Interviewer: This site mixes aromatic and aliphatic side chains on beta strands with charged residues and polar backbone. How does a binder cover the oily parts without stranding polar groups away from water? The target is a bacterial prohead serine protease domain-containing protein, possibly just one domain of it, and the binder is a nanobody.

Target sequence: MAGKNGDALGTVWGWASTEALDSQGDIISTGAVKEALGAYSRWRNVREMHEPRAIGVASHLSLMPKGLLVGADIYDKKCWDKIKRGIYKGFSVGGVVTSKRPRNFEGKTVDVITGMTIAEISVVDQPANPEAGFILVCERKE

Starting nanobody: DVQLQASGGGSVQAGGSLRLSCVASQNISKFFAFGWYRQVPGSQRERVALILPRGTFYAGSVEGRFTISRDNAKNSIYLQMNNLKPEDSAVYYCRAYSEDGYWGQGTQVTVSS

The predicted pose of the binder on its target:
Amino acid sequence: MAGKNGDALGTVWGWASTEALDSQGDIISTGAVKEALGAYSRWRNVREMHEPRAIGVASHLSLMPKGLLVGADIYDKKCWDKIKRGIYKGFSVGGVVTSKRPRNFEGKTVDVITGMTIAEISVVDQPANPEAGFILVCERKE
Amino acid sequence: DVQLQASGGGSVQAGGSLRLSCVASQNISKFFAFGWYRQVPGSQRERVALILPRGTFYAGSVEGRFTISRDNAKNSIYLQMNNLKPEDSAVYYCRAYSEDGYWGQGTQVTVSS
């Protein structure tokens, strides 16, 4: 994409998934993400708040030791404004859990997701994964 | 946990060049991005250069004059500063990005007219 018209308003960077315990008591394993990533990478659709409305493209995806690194190009002006204003604070993975196992950890039962699909990655106001906040926000210069 | 050592500052006449270096205490491949920032007293730090997997980005005031680069084998990030102006005088800081941002200690650059 080379023209000025249709260029992204900017790019946000962060971890869309890590093996941190999320707010629902789940841990998404790196193995589950690795299995799901191939199919997702064909579409790279980015939504807002998990609504069925694409607002960007995951122009960069890499599975690193910490987790799934995402660079998301944002094309929707209202969404971009919410990111700049700090209303949207991070990423969230949306999809279907296909397998999980319970595990006792420090006196709690947690679910480890061992299989899943990724239907979309969203920008959200409150990421379930505490490590999924935006790390870098890069606005396109005019 | 991670230590960044910035060096290469100094005094130079306007139009001159300097090369800043930033050496990491750990393998820099674990970080996904690096930046150089500068600060004059009484102001907030300004991002002047950023290197990401998808490319490099520069503040408008330094574009065409400054170049950020990395050398993974030396665990180092560089800022080549050419055609320096008095307005470039500042303390320069390097920053590395993973789950959070890590700062180096600053190195002073002074450009005299």
């Amino acid at each position: 994409m080379a023209g000025k018209n249709g260029d992204a308003l900017g790019t946000v960077w962060g971890w869309a998934s890590t093996e941190a315990l999320d707010s629902q008591g789940d841990i998404i394993s790196t193995g589950a993400v690795k299995e799901a990533l191939g199919a997702y990478s064909r579409w790279r659709n980015v939504r807002e708040m998990h609504e069925p409305r694409a607002i960007g493209v995951a122009s960069h995806l890499s599975l690193m030791p910490k987790g799934l690194l995402v660079g998301a190009d944002i094309y929707d002006k209202k969404c971009w404004d919410k990111i700049k204003r700090g209303i949207y604070k991070g990423f969230s993975v949306g999809g279907v859990v296909t397998s999980k196992r319970p595990r006792n950890f420090e006196g709690k039962t947690v679910d480890v997701i061992t299989g899943m699909t990724i239907a979309e990655i969203s920008v959200v106001d409150q990421p379930a994964n505490p490590e999924a906040g935006f790390i870098l926000v890069c606005e396109r210069k005019e | 946990d991670v230590q960044l050592q910035a060096s290469g500052g100094g005094s130079v006449q306007a139009g001159g060049s300097l090369r800043l270096s930033c050496v990491a205490s750990q393998n820099i491949s674990k970080f996904f991005a690096f930046g150089w920032y500068r600060q004059v007293p009484g102001s907030q730090r300004e991002r002047v250069a950023l290197i990401l997997p998808r490319g490099t980005f520069y503040a408008g005031s330094v574009e065409g004059r400054f170049t950020i680069s990395r050398d993974n084998a030396k665990n180092s990030i560089y800022l080549q500063m050419n055609n320096l102006k008095p307005e470039d005088s500042a303390v320069y800081y390097c920053r590395a990005y993973s789950e959070d941002g890590y700062w180096g200690q600053g190195t002073q650059v002074t450009v005299s007219s």

Designer: We can compare each variant with the reference, the best design so far. All structures and outcomes here are computed predictions, untested by experiment. Numbering is sequential along each chain, with no antibody scheme. Changes are always in the nanobody, whose binding loops are CDR1, CDR2 and CDR3.

Interviewer: What does p.Ala33Val/p.Ser98Glu do?

Designer: It ranks far lower. At the start, Ala33 in CDR1 grazes target Leu136, and Ser98 in CDR3 makes a backbone hydrogen bond to target Trp15. The variant cannot be placed reliably, so either added bulk or charge could be responsible.

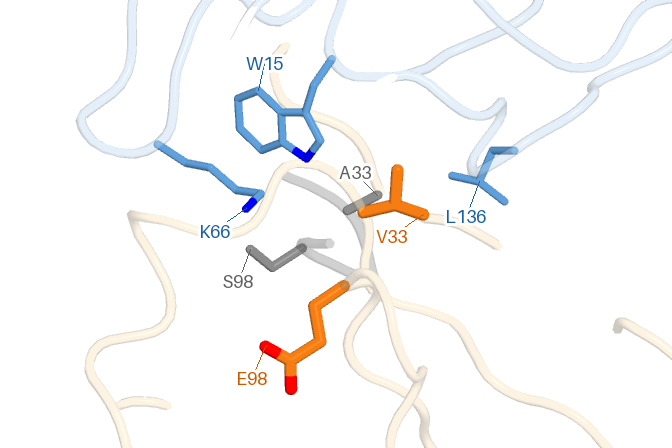
The changes p.Ala33Val/p.Ser98Glu are laid onto the earlier pose, with old side chains gray, new ones orange, and target Trp15, Lys66 and Leu136 blue. These views use one predicted model apiece and draw its polar contacts as dashes; a bond that most other predictions lack is treated as absent in the text.

Interviewer: And p.Ser29Trp/p.Pro53Lys/p.Arg54His?

Designer: A large predicted loss. In the reference, Ser29 in CDR1 brushes target Met64, while Pro53 and Arg54 in CDR2 lie against target Trp13 and His60. No dependable arrangement emerges afterward. Lysine may suit that aromatic surface poorly, but its effect is not isolated.

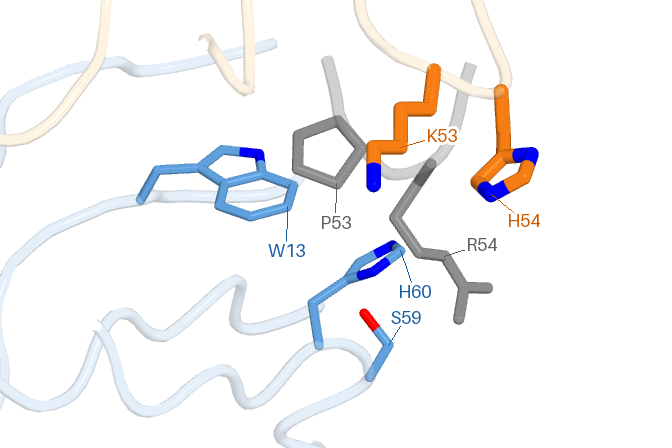
The changes p.Pro53Lys/p.Arg54His appear with target Trp13, Ser59 and His60.

Interviewer: What about p.Pro53Ala/p.Arg54Trp?

Designer: The calculation strongly disfavors it. The same CDR2 pair gives up proline's rigid ring and arginine's flexible, charged chain beside target Trp13 and His60. Any replacement contacts are too uncertain to describe.

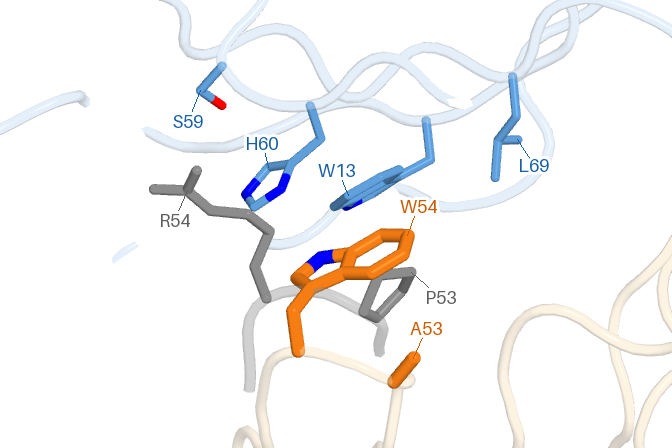
Target Trp13, Ser59, His60 and Leu69 accompany p.Pro53Ala/p.Arg54Trp.

Interviewer: How does p.Tyr58Leu/p.Tyr97Arg/p.Glu99Val fare?

Designer: It ranks much lower, without a reliable placement. Originally, Tyr58 in CDR2 makes a backbone hydrogen bond to target Lys141. In CDR3, Tyr97 covers target Ile135 and Leu136, and Glu99 rests against target Lys66. Putting arginine's charge on that hydrophobic pair is one plausible cost.

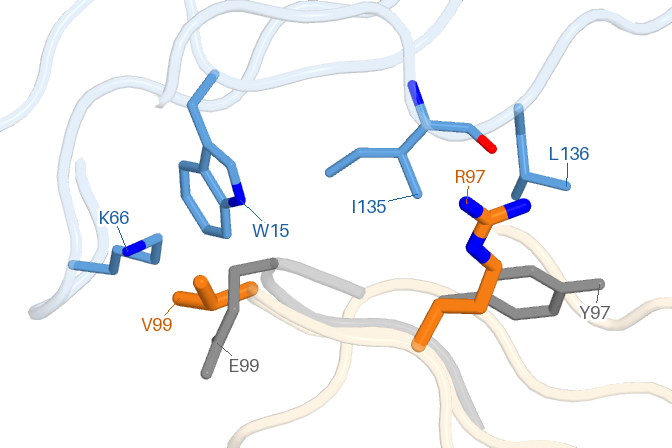
The changes p.Tyr97Arg/p.Glu99Val are overlaid on the earlier pose with target Trp15, Lys66, Ile135 and Leu136.

Interviewer: What happens with p.Glu99Asp?

Designer: The modelled interface improves, and this becomes the reference. Where glutamate simply rests against target Lys66, aspartate forms a salt bridge. Being one methylene shorter, it may position the same negative charge better. Binder Phe32 also gains contact with target Met64.

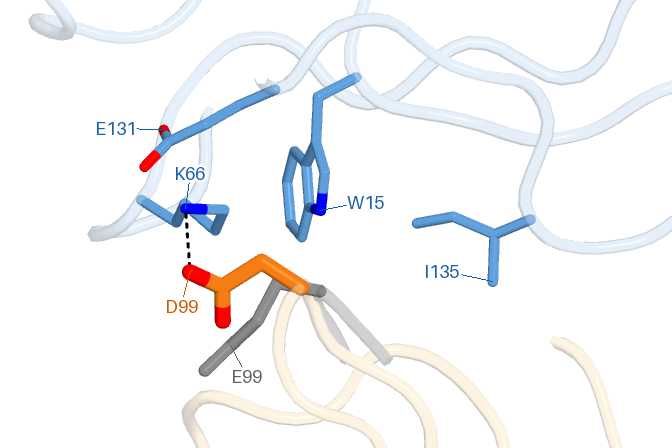
The change p.Glu99Asp appears with target Trp15, Lys66, Glu131 and Ile135.

Interviewer: And p.Leu50Phe/p.Leu52Arg/p.Tyr58Phe?

Designer: That brings a large predicted loss. In the reference's CDR2, Leu50 meets target Leu136 and Leu52 meets target Trp13. Extra bulk or charge could disrupt these nonpolar contacts, and Tyr58 loses its hydroxyl too. With no trustworthy geometry, the cause stays open.

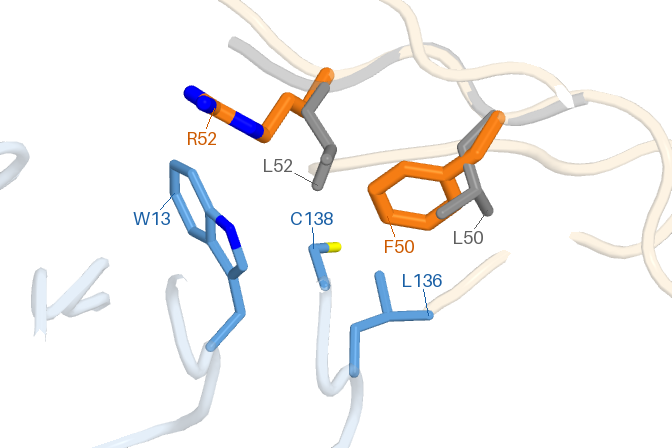
Target Trp13, Leu136 and Cys138 are drawn with p.Leu50Phe/p.Leu52Arg on the earlier pose.

Interviewer: What comes of p.Phe32His/p.Phe57Leu?

Designer: It ranks far lower and has no convincing placement. Phe32 in CDR1 normally nestles among target Trp13, Trp15, Met64, Leu69, Ile135 and Leu136, whereas Phe57 in CDR2 has no consistent partner. A more polar histidine in that oily patch is the likelier cause, though that is an inference.

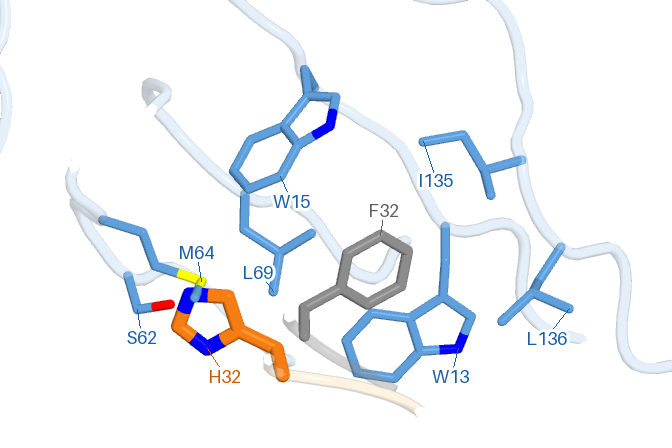
The change p.Phe32His is laid onto the earlier pose with target Trp13, Trp15, Ser62, Met64, Leu69, Ile135 and Leu136.

Interviewer: How about p.Leu52Ala?

Designer: The modelled interaction gets weaker. Leucine reaches target Trp13, while alanine keeps no stable contact, apparently being too short. Binder Arg47, in the framework, also loses its hydrogen bond to the backbone of target Val137.

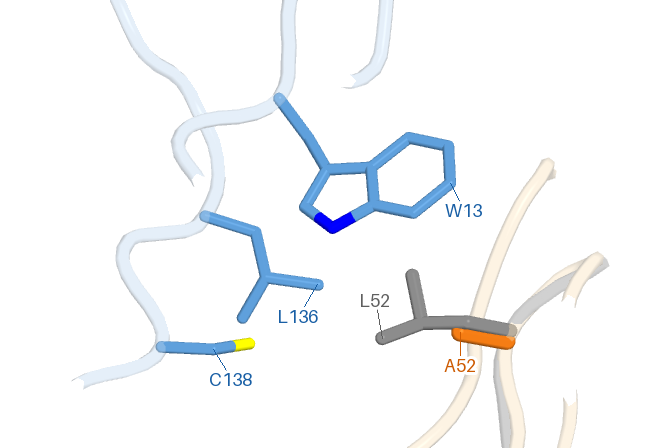
Target Trp13, Leu136 and Cys138 are shown around p.Leu52Ala.

Interviewer: And p.Ser29Asn/p.Leu52Lys?

Designer: It is heavily disfavored by the calculation, and its placement is uncertain. Binder Ser29 only skims target Met64, so I suspect the loss of Leu52 against target Trp13. Lysine offers length, but trades a branched hydrocarbon tip for a charge.

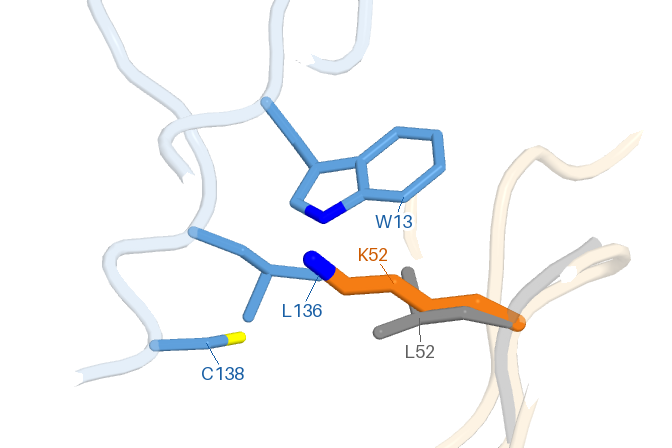
The change p.Leu52Lys is overlaid on the earlier pose with target Trp13, Leu136 and Cys138.

Interviewer: What does p.Phe57Trp/p.Ser98Ile do?

Designer: It gives a predicted gain, and both changes carry forward. Trp57 hydrogen-bonds to the backbone of target Glu139; tryptophan has a ring NH donor that phenylalanine lacks. Ser98 only brushes target Trp15 and Ile135 in the reference, whereas Ile98 makes a backbone hydrogen bond to target Trp15 and leans on target Lys66. Binder Arg54 stops resting on target His60. Either change could supply the gain.

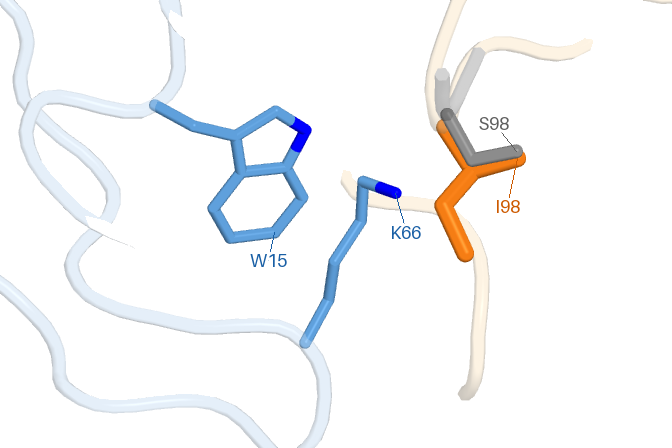
The change p.Ser98Ile appears with target Trp15 and Lys66.

Interviewer: What about p.Pro53Val?

Designer: The modelled interface deteriorates. Valine keeps contact with target Trp13 but exchanges target His60 for Leu69. Hydrophobicity alone seems insufficient here; proline's shape or its restraint on the loop may matter.

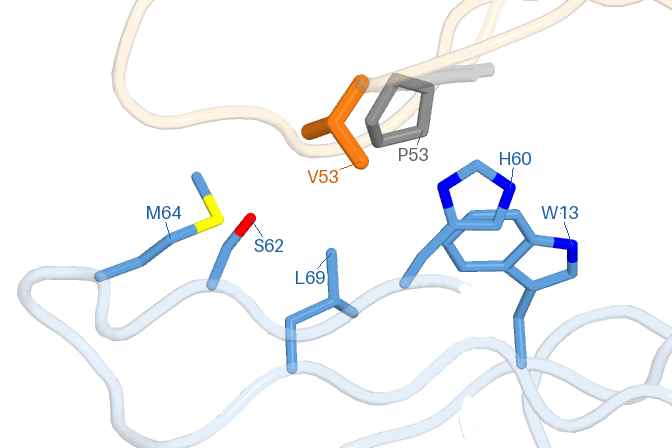
Target Trp13, His60, Ser62, Met64 and Leu69 accompany p.Pro53Val.

Interviewer: How does p.Lys30Glu fare?

Designer: It ranks far lower, with no reliable arrangement. Lys30 in CDR1 hardly reaches target Met64, so direct contacts do not explain this. Charge reversal might affect the loop or longer-range electrostatics.

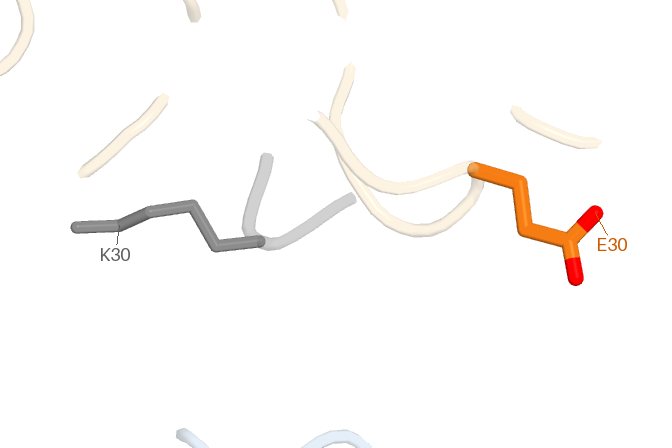
The change p.Lys30Glu is laid onto the earlier pose, with no target residue close enough to draw.

Interviewer: And p.Leu52Ile/p.Arg54Ser/p.Tyr58Phe?

Designer: A predicted loss. Ile52 only grazes target Trp13, where leucine sits snugly, and Ser54 lacks arginine's hydrogen bond to the backbone of target Ser59. Phe58 makes a backbone hydrogen bond to target Lys141, which Tyr58 by now merely brushes, but that apparently does not compensate.

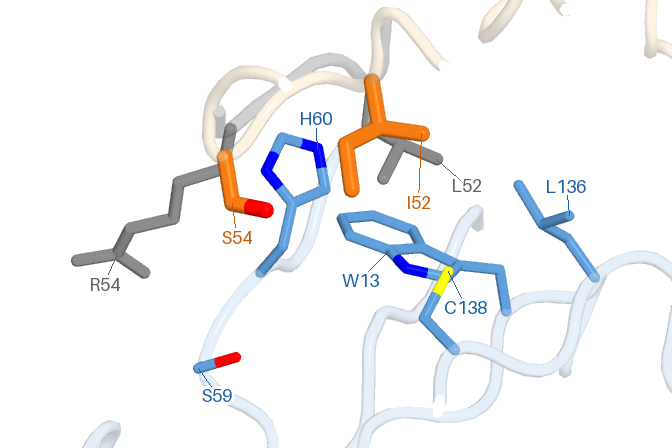
The changes p.Leu52Ile/p.Arg54Ser appear with target Trp13, Ser59, His60, Leu136 and Cys138.

Interviewer: What happens with p.Ile98Gly?

Designer: The ranking is essentially unchanged, so the reference keeps Ile98. Glycine preserves the backbone hydrogen bond to target Trp15 but gives up target Lys66, which binder Asp99 now lies against. Binder Phe32 and Leu52 lose contact with target Met64 and Trp13, respectively. The isoleucine side chain looks dispensable, hinting that Trp57 matters more in the earlier pair.

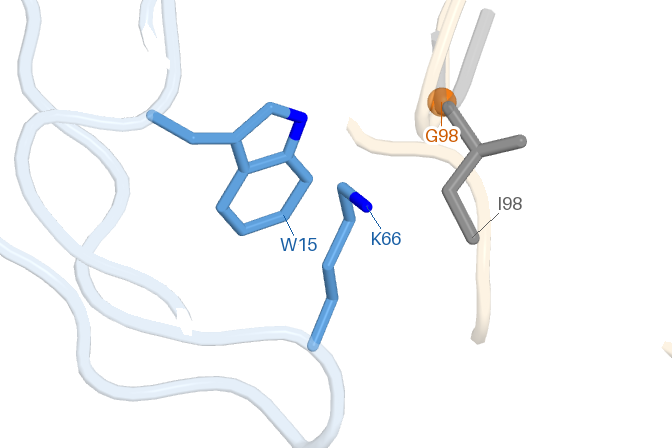
Target Trp15 and Lys66 are shown with p.Ile98Gly.

Interviewer: How about p.Phe32Pro/p.Tyr58Trp?

Designer: The modelled interaction weakens. Pro32 keeps target Trp15, Leu69 and Ile135 but loses target Trp13, Met64 and Leu136. Trp58, like tyrosine, skims target Lys141. Binder Leu52 loses target Trp13, while Asp99 regains its salt bridge to target Lys66. Reduced hydrophobic coverage probably outweighs that bridge.

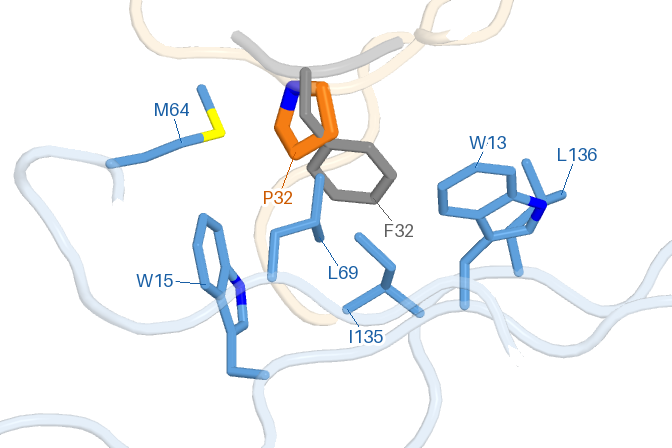
The change p.Phe32Pro appears with target Trp13, Trp15, Met64, Leu69, Ile135 and Leu136.

Interviewer: What comes of p.Leu50Arg/p.Pro53Gly/p.Tyr97Trp?

Designer: The calculation strongly disfavors it and gives no dependable placement. Binder Leu50 and Tyr97 normally share target Leu136, and Pro53 meets target Trp13 and His60. Added charge, a looser loop and a larger ring could each interfere.

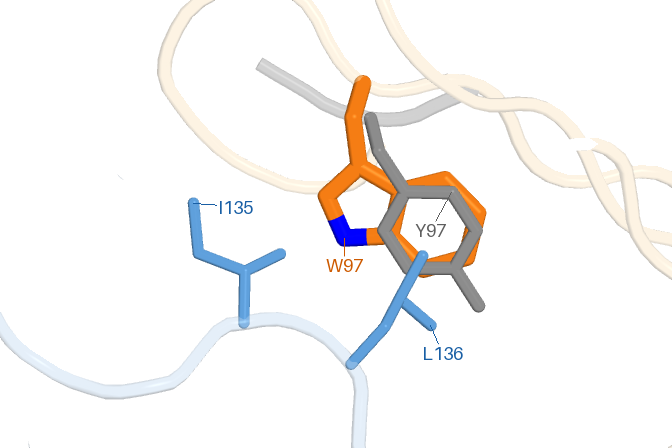
Target Ile135 and Leu136 are drawn with p.Tyr97Trp on the earlier pose.

Interviewer: And p.Gly55Leu/p.Ile98Gly/p.Gly101Gln?

Designer: It ranks higher and becomes the reference. Glycines without stable contacts give way to Leu55 in CDR2, against target Gly3, and Gln101 in CDR3, against target Ile135. Gly98 only grazes target Trp15 and leaves target Lys66, where binder Asp99 gains packing and a backbone hydrogen bond. Binder Phe32 loses target Leu136. Since p.Ile98Gly alone is neutral, the added side chains plausibly help, though their shares are unknown.

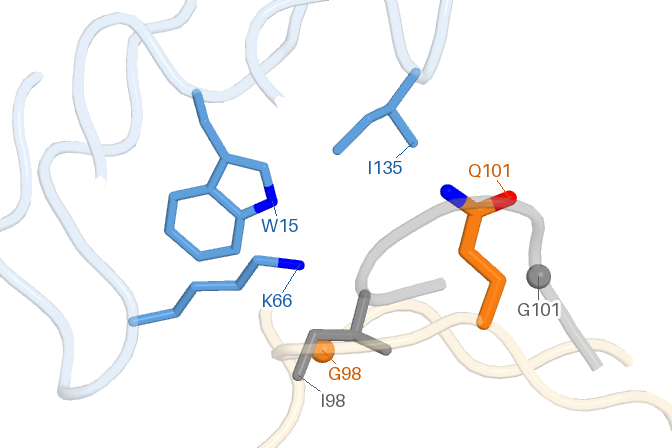
The changes p.Ile98Gly/p.Gly101Gln appear with target Trp15, Lys66 and Ile135.

Interviewer: What does p.Pro53Leu/p.Arg54Asp do?

Designer: The modelled interface deteriorates sharply. Leu53 keeps target Trp13 but loses target His60. Arg54 now only brushes target Gly3, and aspartate finds no consistent partner. Binder Phe32 gains target Trp15, and Leu55 gains target Met1 and His60, so contacts hardly explain the size of the loss. Removing proline or reversing the charge may contribute.

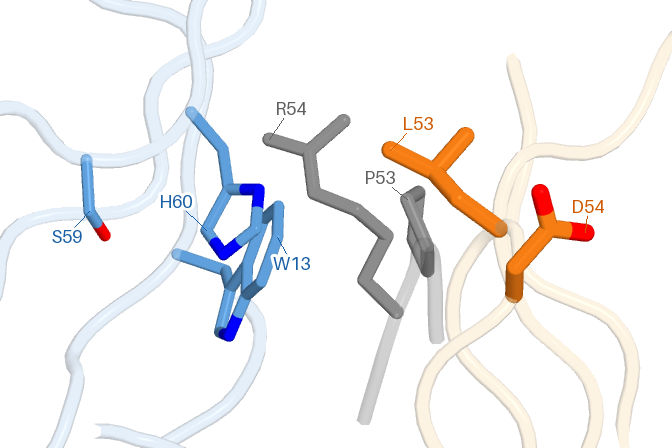
Target Trp13, Ser59 and His60 accompany p.Pro53Leu/p.Arg54Asp.

Interviewer: Which design is best overall?

Designer: The one carrying p.Gly55Leu/p.Phe57Trp/p.Ser98Gly/p.Glu99Asp/p.Gly101Gln. It ranks far higher than the start, and its interface is confidently predicted.

Final nanobody: DVQLQASGGGSVQAGGSLRLSCVASQNISKFFAFGWYRQVPGSQRERVALILPRLTWYAGSVEGRFTISRDNAKNSIYLQMNNLKPEDSAVYYCRAYGDDQYWGQGTQVTVSS

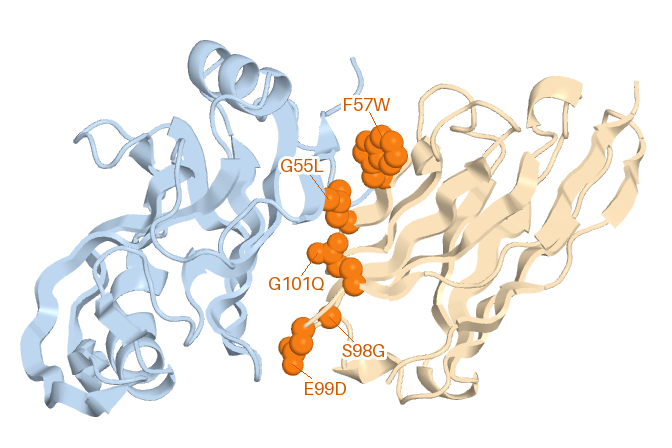
The whole final complex shows the target in pale blue and the binder in pale orange, with side chains that differ from the start as orange spheres.

Interviewer: What does this target want from a binder?

Designer: The predictions favor closely fitted hydrophobic cover for its strands. Aromatic Phe32 covers target Met64, Leu69 and Ile135, and Tyr97 covers target Ile135 and Leu136. Aliphatic Leu50 and Leu52 meet target Leu136, while Leu52 and rigid Pro53 meet target Trp13. Single changes support Leu52 and Pro53; evidence for the others comes from combinations.

Around that core, they favor a short acidic residue at binder position 99 beside target Lys66, although the salt bridge does not persist in the final model. Binder Trp57 and Arg47 offer hydrogen bonds to the backbone of target Glu139 and Val137, Leu55 and Gln101 extend the contact surface, and position 98 needs no side chain.

They argue against shortening binder Leu52, replacing Pro53 or reversing the charge of Lys30 and, less directly, against putting charged or polar side chains into the binder's hydrophobic contact core.